# Substitutions in a minibinder against a STAS domain-containing protein

The target is a STAS domain-containing protein from Pseudomonadota.

Target sequence: MQTLTIEDELTIFTAADQKPHLLAFLNSADDLEINLSKVEEMDTAGLQLLILIKREAAQADKKLRFVMHSKVVLEILELANLTTAFGDQVILAHNEE

Starting binder sequence: LPALRKPRPGRPLVSEREKAAFRETNREIKEYLEGQGLLEQARTLTEMHERDMEVIEEWARAQ

The predicted pose of the binder on its target:
Amino acid sequence: MQTLTIEDELTIFTAADQKPHLLAFLNSADDLEINLSKVEEMDTAGLQLLILIKREAAQADKKLRFVMHSKVVLEILELANLTTAFGDQVILAHNEE
Amino acid sequence: LPALRKPRPGRPLVSEREKAAFRETNREIKEYLEGQGLLEQARTLTEMHERDMEVIEEWARAQ
């Protein structure tokens, strides 16, 4: 299993540069984890990148999970009504019921 | 639909390449979500994208 931690921001300013790194990360193992605990800023471009990576993992038959969602990540997932698809690890990571 | 965060003060403007990549990814994700039957989510993301583009362009005009 391999873990990648995203730091600082996942925004229009960083998404294009991060995309090839995330795609390369998908090739590093078959069981993958992306830690979102240090994401301090996120916008729609960032959210779309996470959706894109989840699509690419599914197409490659990889196990990918997002973990330790920060508050800004949770807020944007909730706005997009995607917490079910991306947020089940949030409950475990935050010990929220 | 509430607006997402403004770009941070002191940052350079969003480049034309960054905007183009943002529009391209929006098309891909919209198509993907629609193909998954997630029509409400696809519509919401399109609205969020439009709001972010408005903020980006308003910021550029204020500079």

All structures and binding outcomes here are computed rather than measured.

## V14Y/N26H

In the starting binder, the current lead, loop residue Val14 rests on target Ile12 and Phe13, and Asn26 in helix 1 hydrogen-bonds to target Gln48. The V14Y/N26H variant is predicted to bind less strongly. Tyr14 keeps the same partners, but His26 only grazes Gln48. The missing bond or the tyrosine's bulk could be responsible.

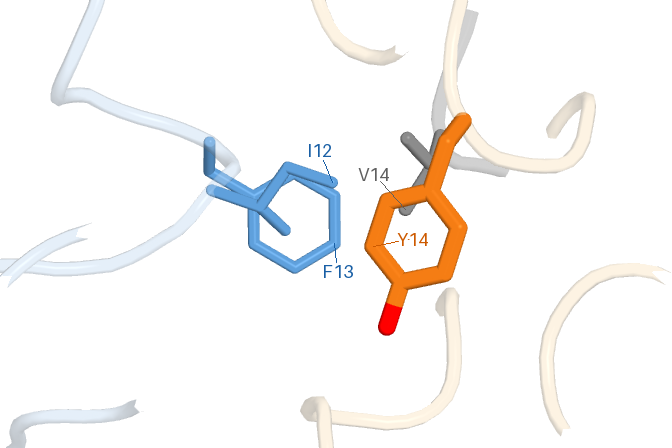
V14Y beside target Ile12 and Phe13, with the old side chain gray, the new one orange and target residues blue. Dashes in these pictures mark polar contacts in a single prediction; a bond that most other predictions lack is treated as absent in the text.

## L4P/L45P

The binder's Leu4, in the loop, contacts target Asp43 and Thr44, while Leu45 in helix 2 meets target Leu47. The predicted verdict on L4P/L45P is a greatly impaired binder. No reliable bound arrangement emerges. Proline may disrupt helix 2, although the loop substitution could also contribute.

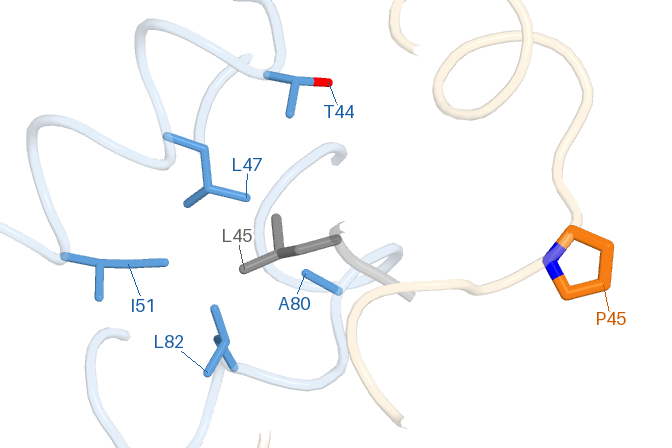
L45P, overlaid on the current lead's pose, near target Leu47, Ile51 and Ala80.

## R8Y/F22W

Binder Arg8 forms salt bridges from the loop to target Glu9 and Glu41, and Phe22 in helix 1 lies against target Ile12, Thr44 and Ala45. Predicted affinity after R8Y/F22W is about unchanged. Tyr8 has no lasting contact, and Trp22 exchanges target Thr44 for Ala15. Either the bridges are dispensable or the larger ring compensates.

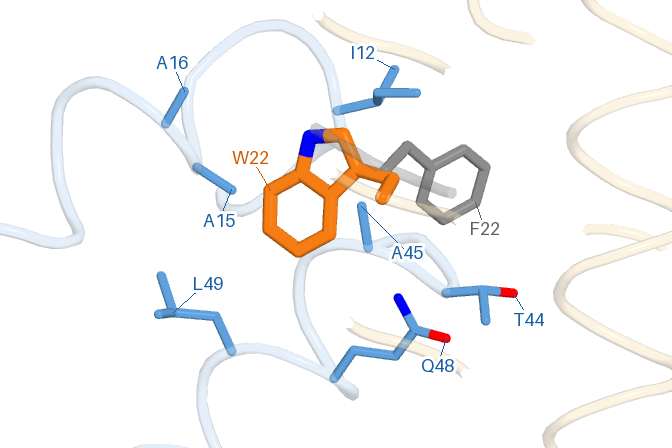
F22W among target Ile12, Ala15, Thr44 and Ala45.

## K19M/L45G

Lys19 in binder helix 1 has no stable target partner, whereas Leu45 touches target Leu47. K19M/L45G is expected to strongly disfavor complex formation. Met19 remains unengaged, and Gly45 only brushes target Ala80. Glycine is the likelier cause, since it removes a nonpolar side chain and tends to loosen helices.

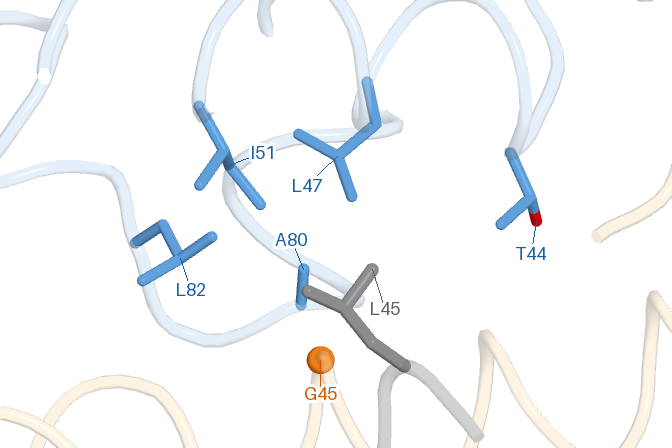
L45G near target Leu47, Ala80 and Leu82.

## I29V/L45V

Ile29 in binder helix 1 contacts Gln48, Ile51 and Leu52 of the target helix whose Leu47 meets binder Leu45. When I29V/L45V is modeled, the complex is about as stable as before. Val29 gives up Leu52, which binder Glu28 picks up, and Val45 shifts to Gln48. Both sites appear to tolerate a smaller branched side chain.

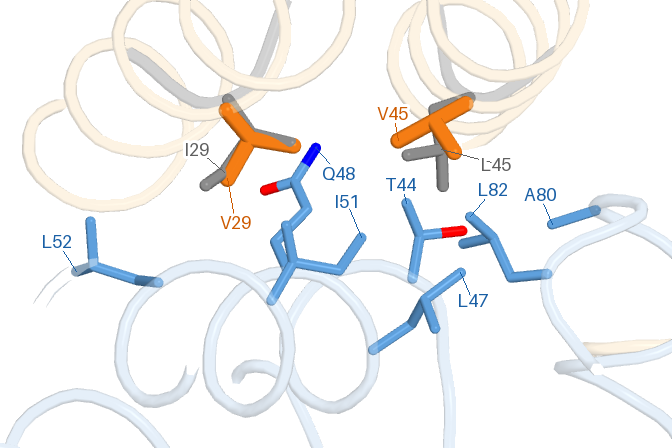
L45V and I29V against target Leu47, Gln48, Ile51 and Leu52.

## T25L/H49F

Thr25 in binder helix 1 touches target Gln48, and His49 in helix 2 just reaches target Thr44 and Gln48. In the prediction, T25L/H49F seems to bind about as strongly as the current lead. Leu25 adds target Leu49 and Leu52, while Phe49 stays peripheral. The contacts do not explain why the extra packing brings no gain.

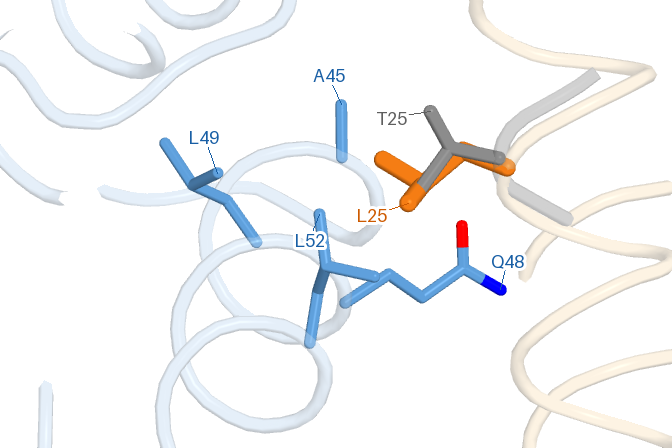
T25L beside target Gln48, Leu49 and Leu52.

## L13R/Y32N

Binder Leu13, in the loop, skims target Phe13, and Tyr32 in helix 1 lies against target Ile51 and Arg55. L13R/Y32N is judged computationally to be an impaired binder. Arg13 finds no regular partner, and Asn32 retains only Arg55. A short polar side chain probably cannot replace the ring's cover over Ile51.

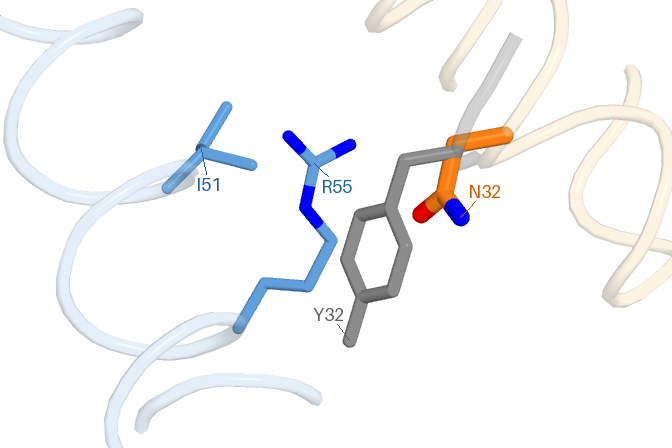
Y32N beside target Ile51 and Arg55.

## F22V/H49I

Binder Phe22 contacts target Ile12, Thr44 and Ala45, while binder His49 sits at the fringe of Thr44 and Gln48. Computed affinity following F22V/H49I turns out roughly unchanged. Val22 keeps Ile12 and gains a backbone hydrogen bond with Gln48, which Ile49 now also contacts. These gains may offset losses that include the ring's packing and binder Asn26's hydrogen bond.

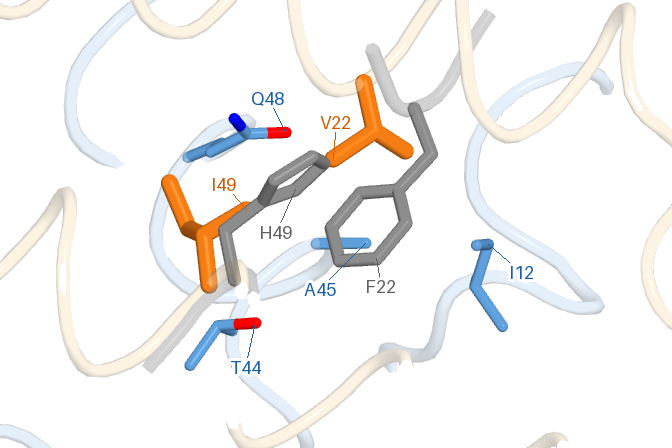
F22V and H49I near target Ile12, Thr44 and Gln48.

## F22Y/Y32W

The binder's Phe22 ring covers target Ile12, Thr44 and Ala45, and its Tyr32 ring covers target Ile51 and Arg55. F22Y/Y32W is expected to leave complex formation essentially unaffected. The new rings keep these partners and add target Gln48 and Lys54, respectively. Binder Met48, however, loses target Ile76 and Ala80, perhaps canceling the benefit.

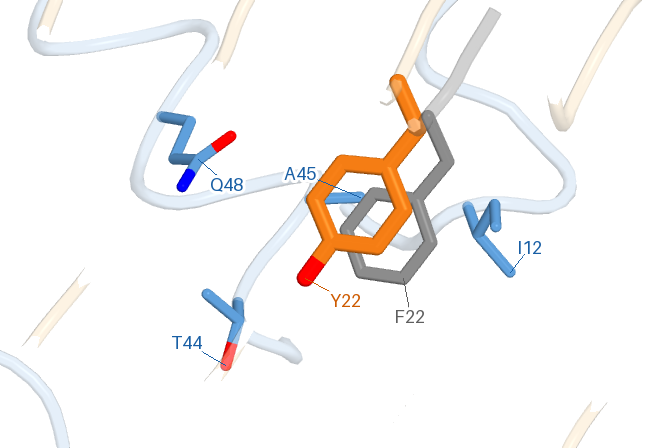
F22Y among target Ile12, Thr44, Ala45 and Gln48.

## L4Y/D52H

Binder Leu4 rests on target Asp43 and Thr44. Asp52 in binder helix 2 hydrogen-bonds to Thr44 but lies near the like-charged Asp43. Modeling L4Y/D52H leaves the complex about as stable. Tyr4 disengages, and His52 contacts target Ile12 and Asp43. Relief of charge repulsion may balance the lost bonds and packing.

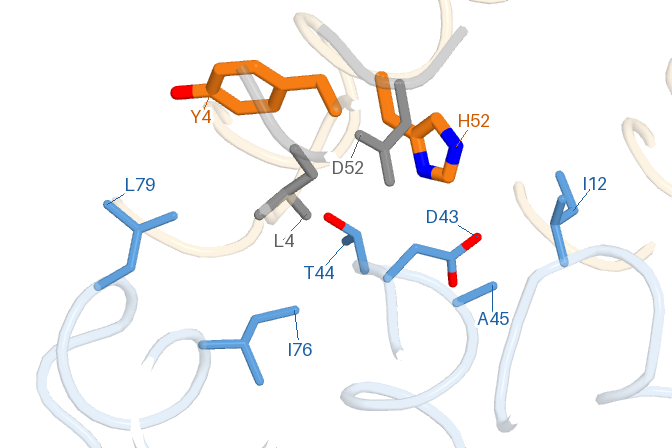
D52H and L4Y near target Ile12, Asp43 and Thr44.

## T25L/L45V

The current lead is still the starting binder, with Thr25 on target Gln48 and Leu45 on target Leu47. The T25L/L45V variant is predicted to bind more strongly and becomes the current lead.

Leu25 spans target Ala45, Gln48, Leu49 and Leu52, a largely nonpolar patch that plausibly suits leucine better than threonine. Val45 moves to Gln48, and binder Arg11 gains a salt bridge to target Glu41. Each substitution has already appeared in a neutral pair, so the benefit seems to depend on context, and neither earns sole credit.

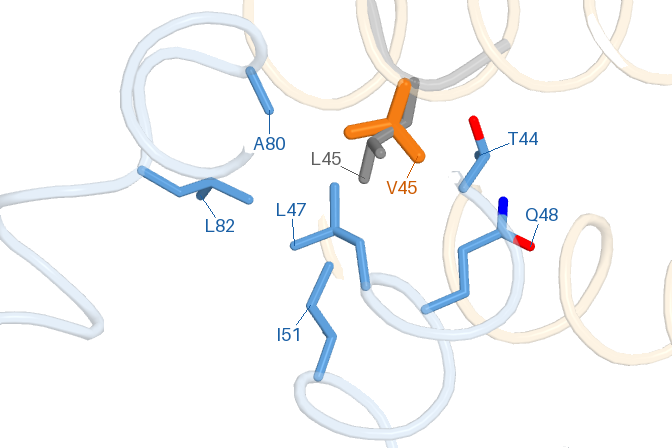
L45V near target Leu47, Gln48 and Ile51.

## L13E/E18Y

Binder Leu13 lightly touches target Phe13, against which Glu18 of helix 1 also rests. The computed verdict on L13E/E18Y is a weaker binder than the current lead. Glu13 makes no lasting contact, Tyr18 moves to target Ala16, and Leu25 loses target Ala45. Reduced cover over Phe13 is a plausible cause.

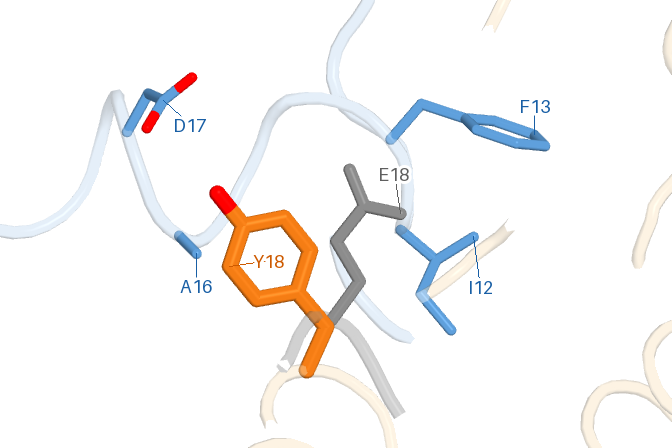
E18Y near target Phe13 and Ala16.

## R11Q/L33Y

Arg11 in the binder loop pairs with target Glu9 and Glu41 and leans on Phe13. Leu33 in helix 1 touches target Ile51. Predicted affinity after R11Q/L33Y is lower. Gln11 disengages, and although Tyr33 adds target Leu82, binder Gln41 loses its hold on target Asn81. The lost charge, the bulkier ring or both may be responsible.

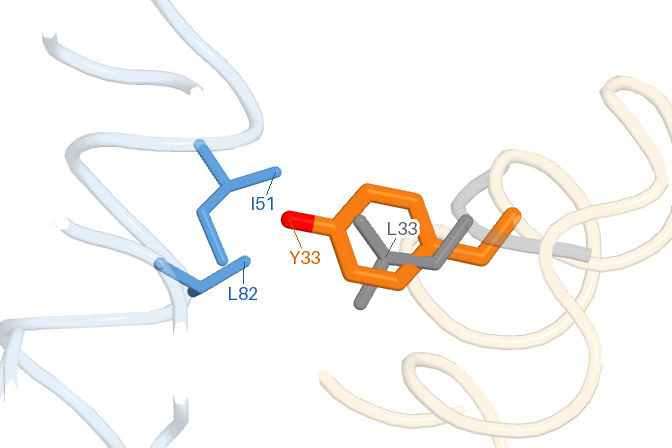
L33Y beside target Ile51 and Leu82.

## I29L/Q41T

Binder Ile29 meets target Gln48, Ile51 and Leu52. Gln41 in helix 2 hydrogen-bonds to the backbone of target Asn81 and contacts Leu82. I29L/Q41T is expected to disfavor complex formation. Leu29 keeps the same partners, while Thr41 bonds to the backbone of target Ala80 instead. Threonine may be too short to reach Asn81, though contacts also disappear at binder positions 11, 18 and 25.

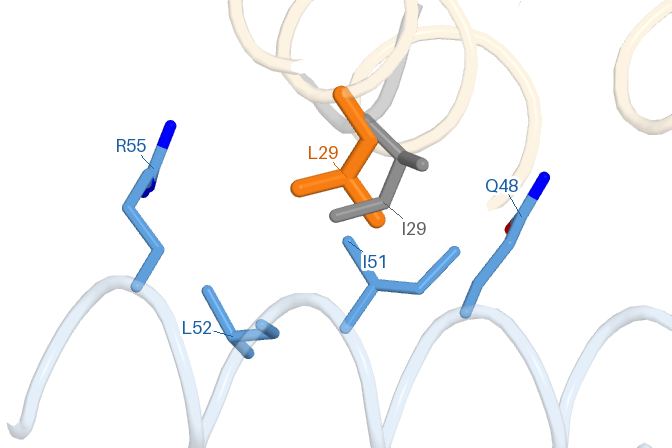
I29L against target Gln48, Ile51 and Leu52.

## V14I/D52S

Binder Val14 sits on target Ile12 and Phe13, and Asp52 bonds to both the backbone and side chain of target Thr44. When V14I/D52S is modeled, the complex is destabilized. Ile14 keeps its partners, while Ser52 loses the backbone bond. Because the His52 variant tolerates losing both bonds, this alone is an incomplete explanation. Packing lost at binder Glu18 and Leu25 may contribute.

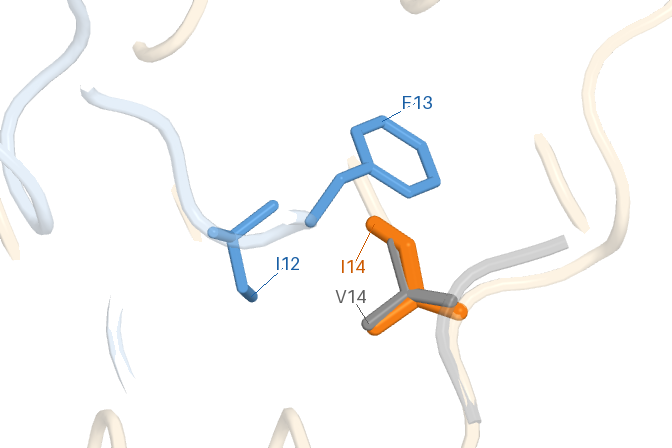
V14I beside target Ile12 and Phe13.

## E18Q/I29V

Binder Glu18 contacts target Phe13, and Ile29 contacts target Gln48, Ile51 and Leu52. The E18Q/I29V variant is predicted to bind more strongly than the current lead and replaces it.

Gln18 keeps the packing and adds a hydrogen bond to the Phe13 backbone, while Val29 releases Leu52. Binder Arg5 also gains target Phe13 and Glu41. An amide can donate a hydrogen bond where a carboxylate cannot, which may explain the gain, but no variant isolates E18Q.

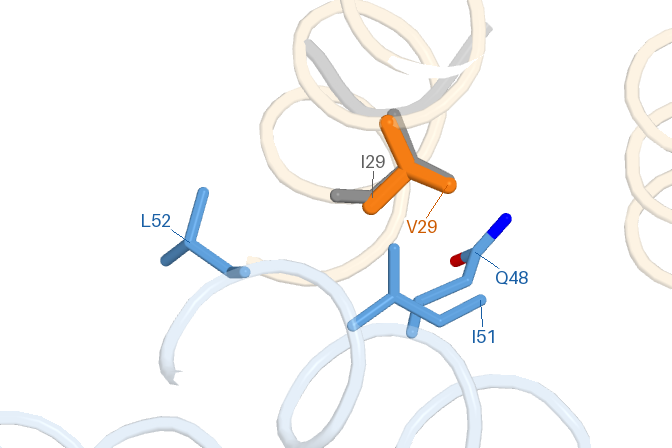
I29V beside target Gln48, Ile51 and Leu52.

## L33W/Q41I

Binder Leu33 touches target Ile51, while Gln41 bonds to the target's Asn81 backbone and contacts Leu82. The predicted verdict on L33W/Q41I is a severely impaired binder. Trp33 gains no new partner, and Ile41 keeps only Leu82. The loss probably reflects a side chain unable to hydrogen-bond at position 41, possibly compounded by tryptophan's bulk.

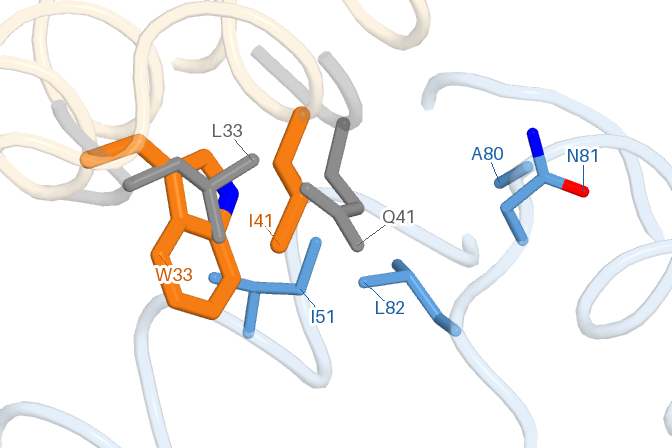
Q41I and L33W near target Ile51, Asn81 and Leu82.

## The final design and what the predictions favor

The best design carries E18Q/T25L/I29V/L45V and is predicted to bind far more strongly than the starting binder.

Final sequence: LPALRKPRPGRPLVSERQKAAFRELNREVKEYLEGQGLLEQARTVTEMHERDMEVIEEWARAQ

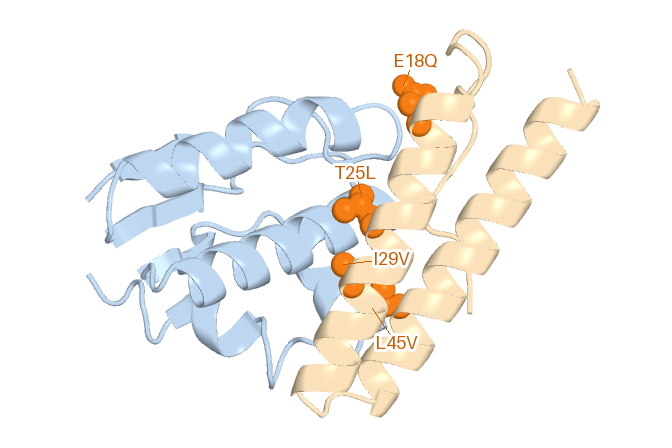
The final complex, with the target pale blue, the binder pale orange and side chains that differ from the start as orange spheres.

The predictions favor nonpolar cover along the target's helix from Thr44 to Arg55. On the binder, this means leucine at 25 together with valine at 45, a branched residue such as valine at 29, and an aromatic ring at 32. Position 22 is more permissive, accepting valine, tyrosine or tryptophan in the pairs tried.

Around this core, the favored binder residues are polar: Arg11 for target Glu9 and Glu41, Gln18 and Gln41 for the backbones of target Phe13 and Asn81, and Asp52 for target Thr44.

Because substitutions come in pairs, individual effects remain inferences. The predictions argue most strongly against proline or glycine at binder position 45, and against a bulky ring at 33 combined with a nonpolar residue at 41. They also discourage enlarging binder Val14, replacing Tyr32 with a small polar residue, or removing the charge of Arg11.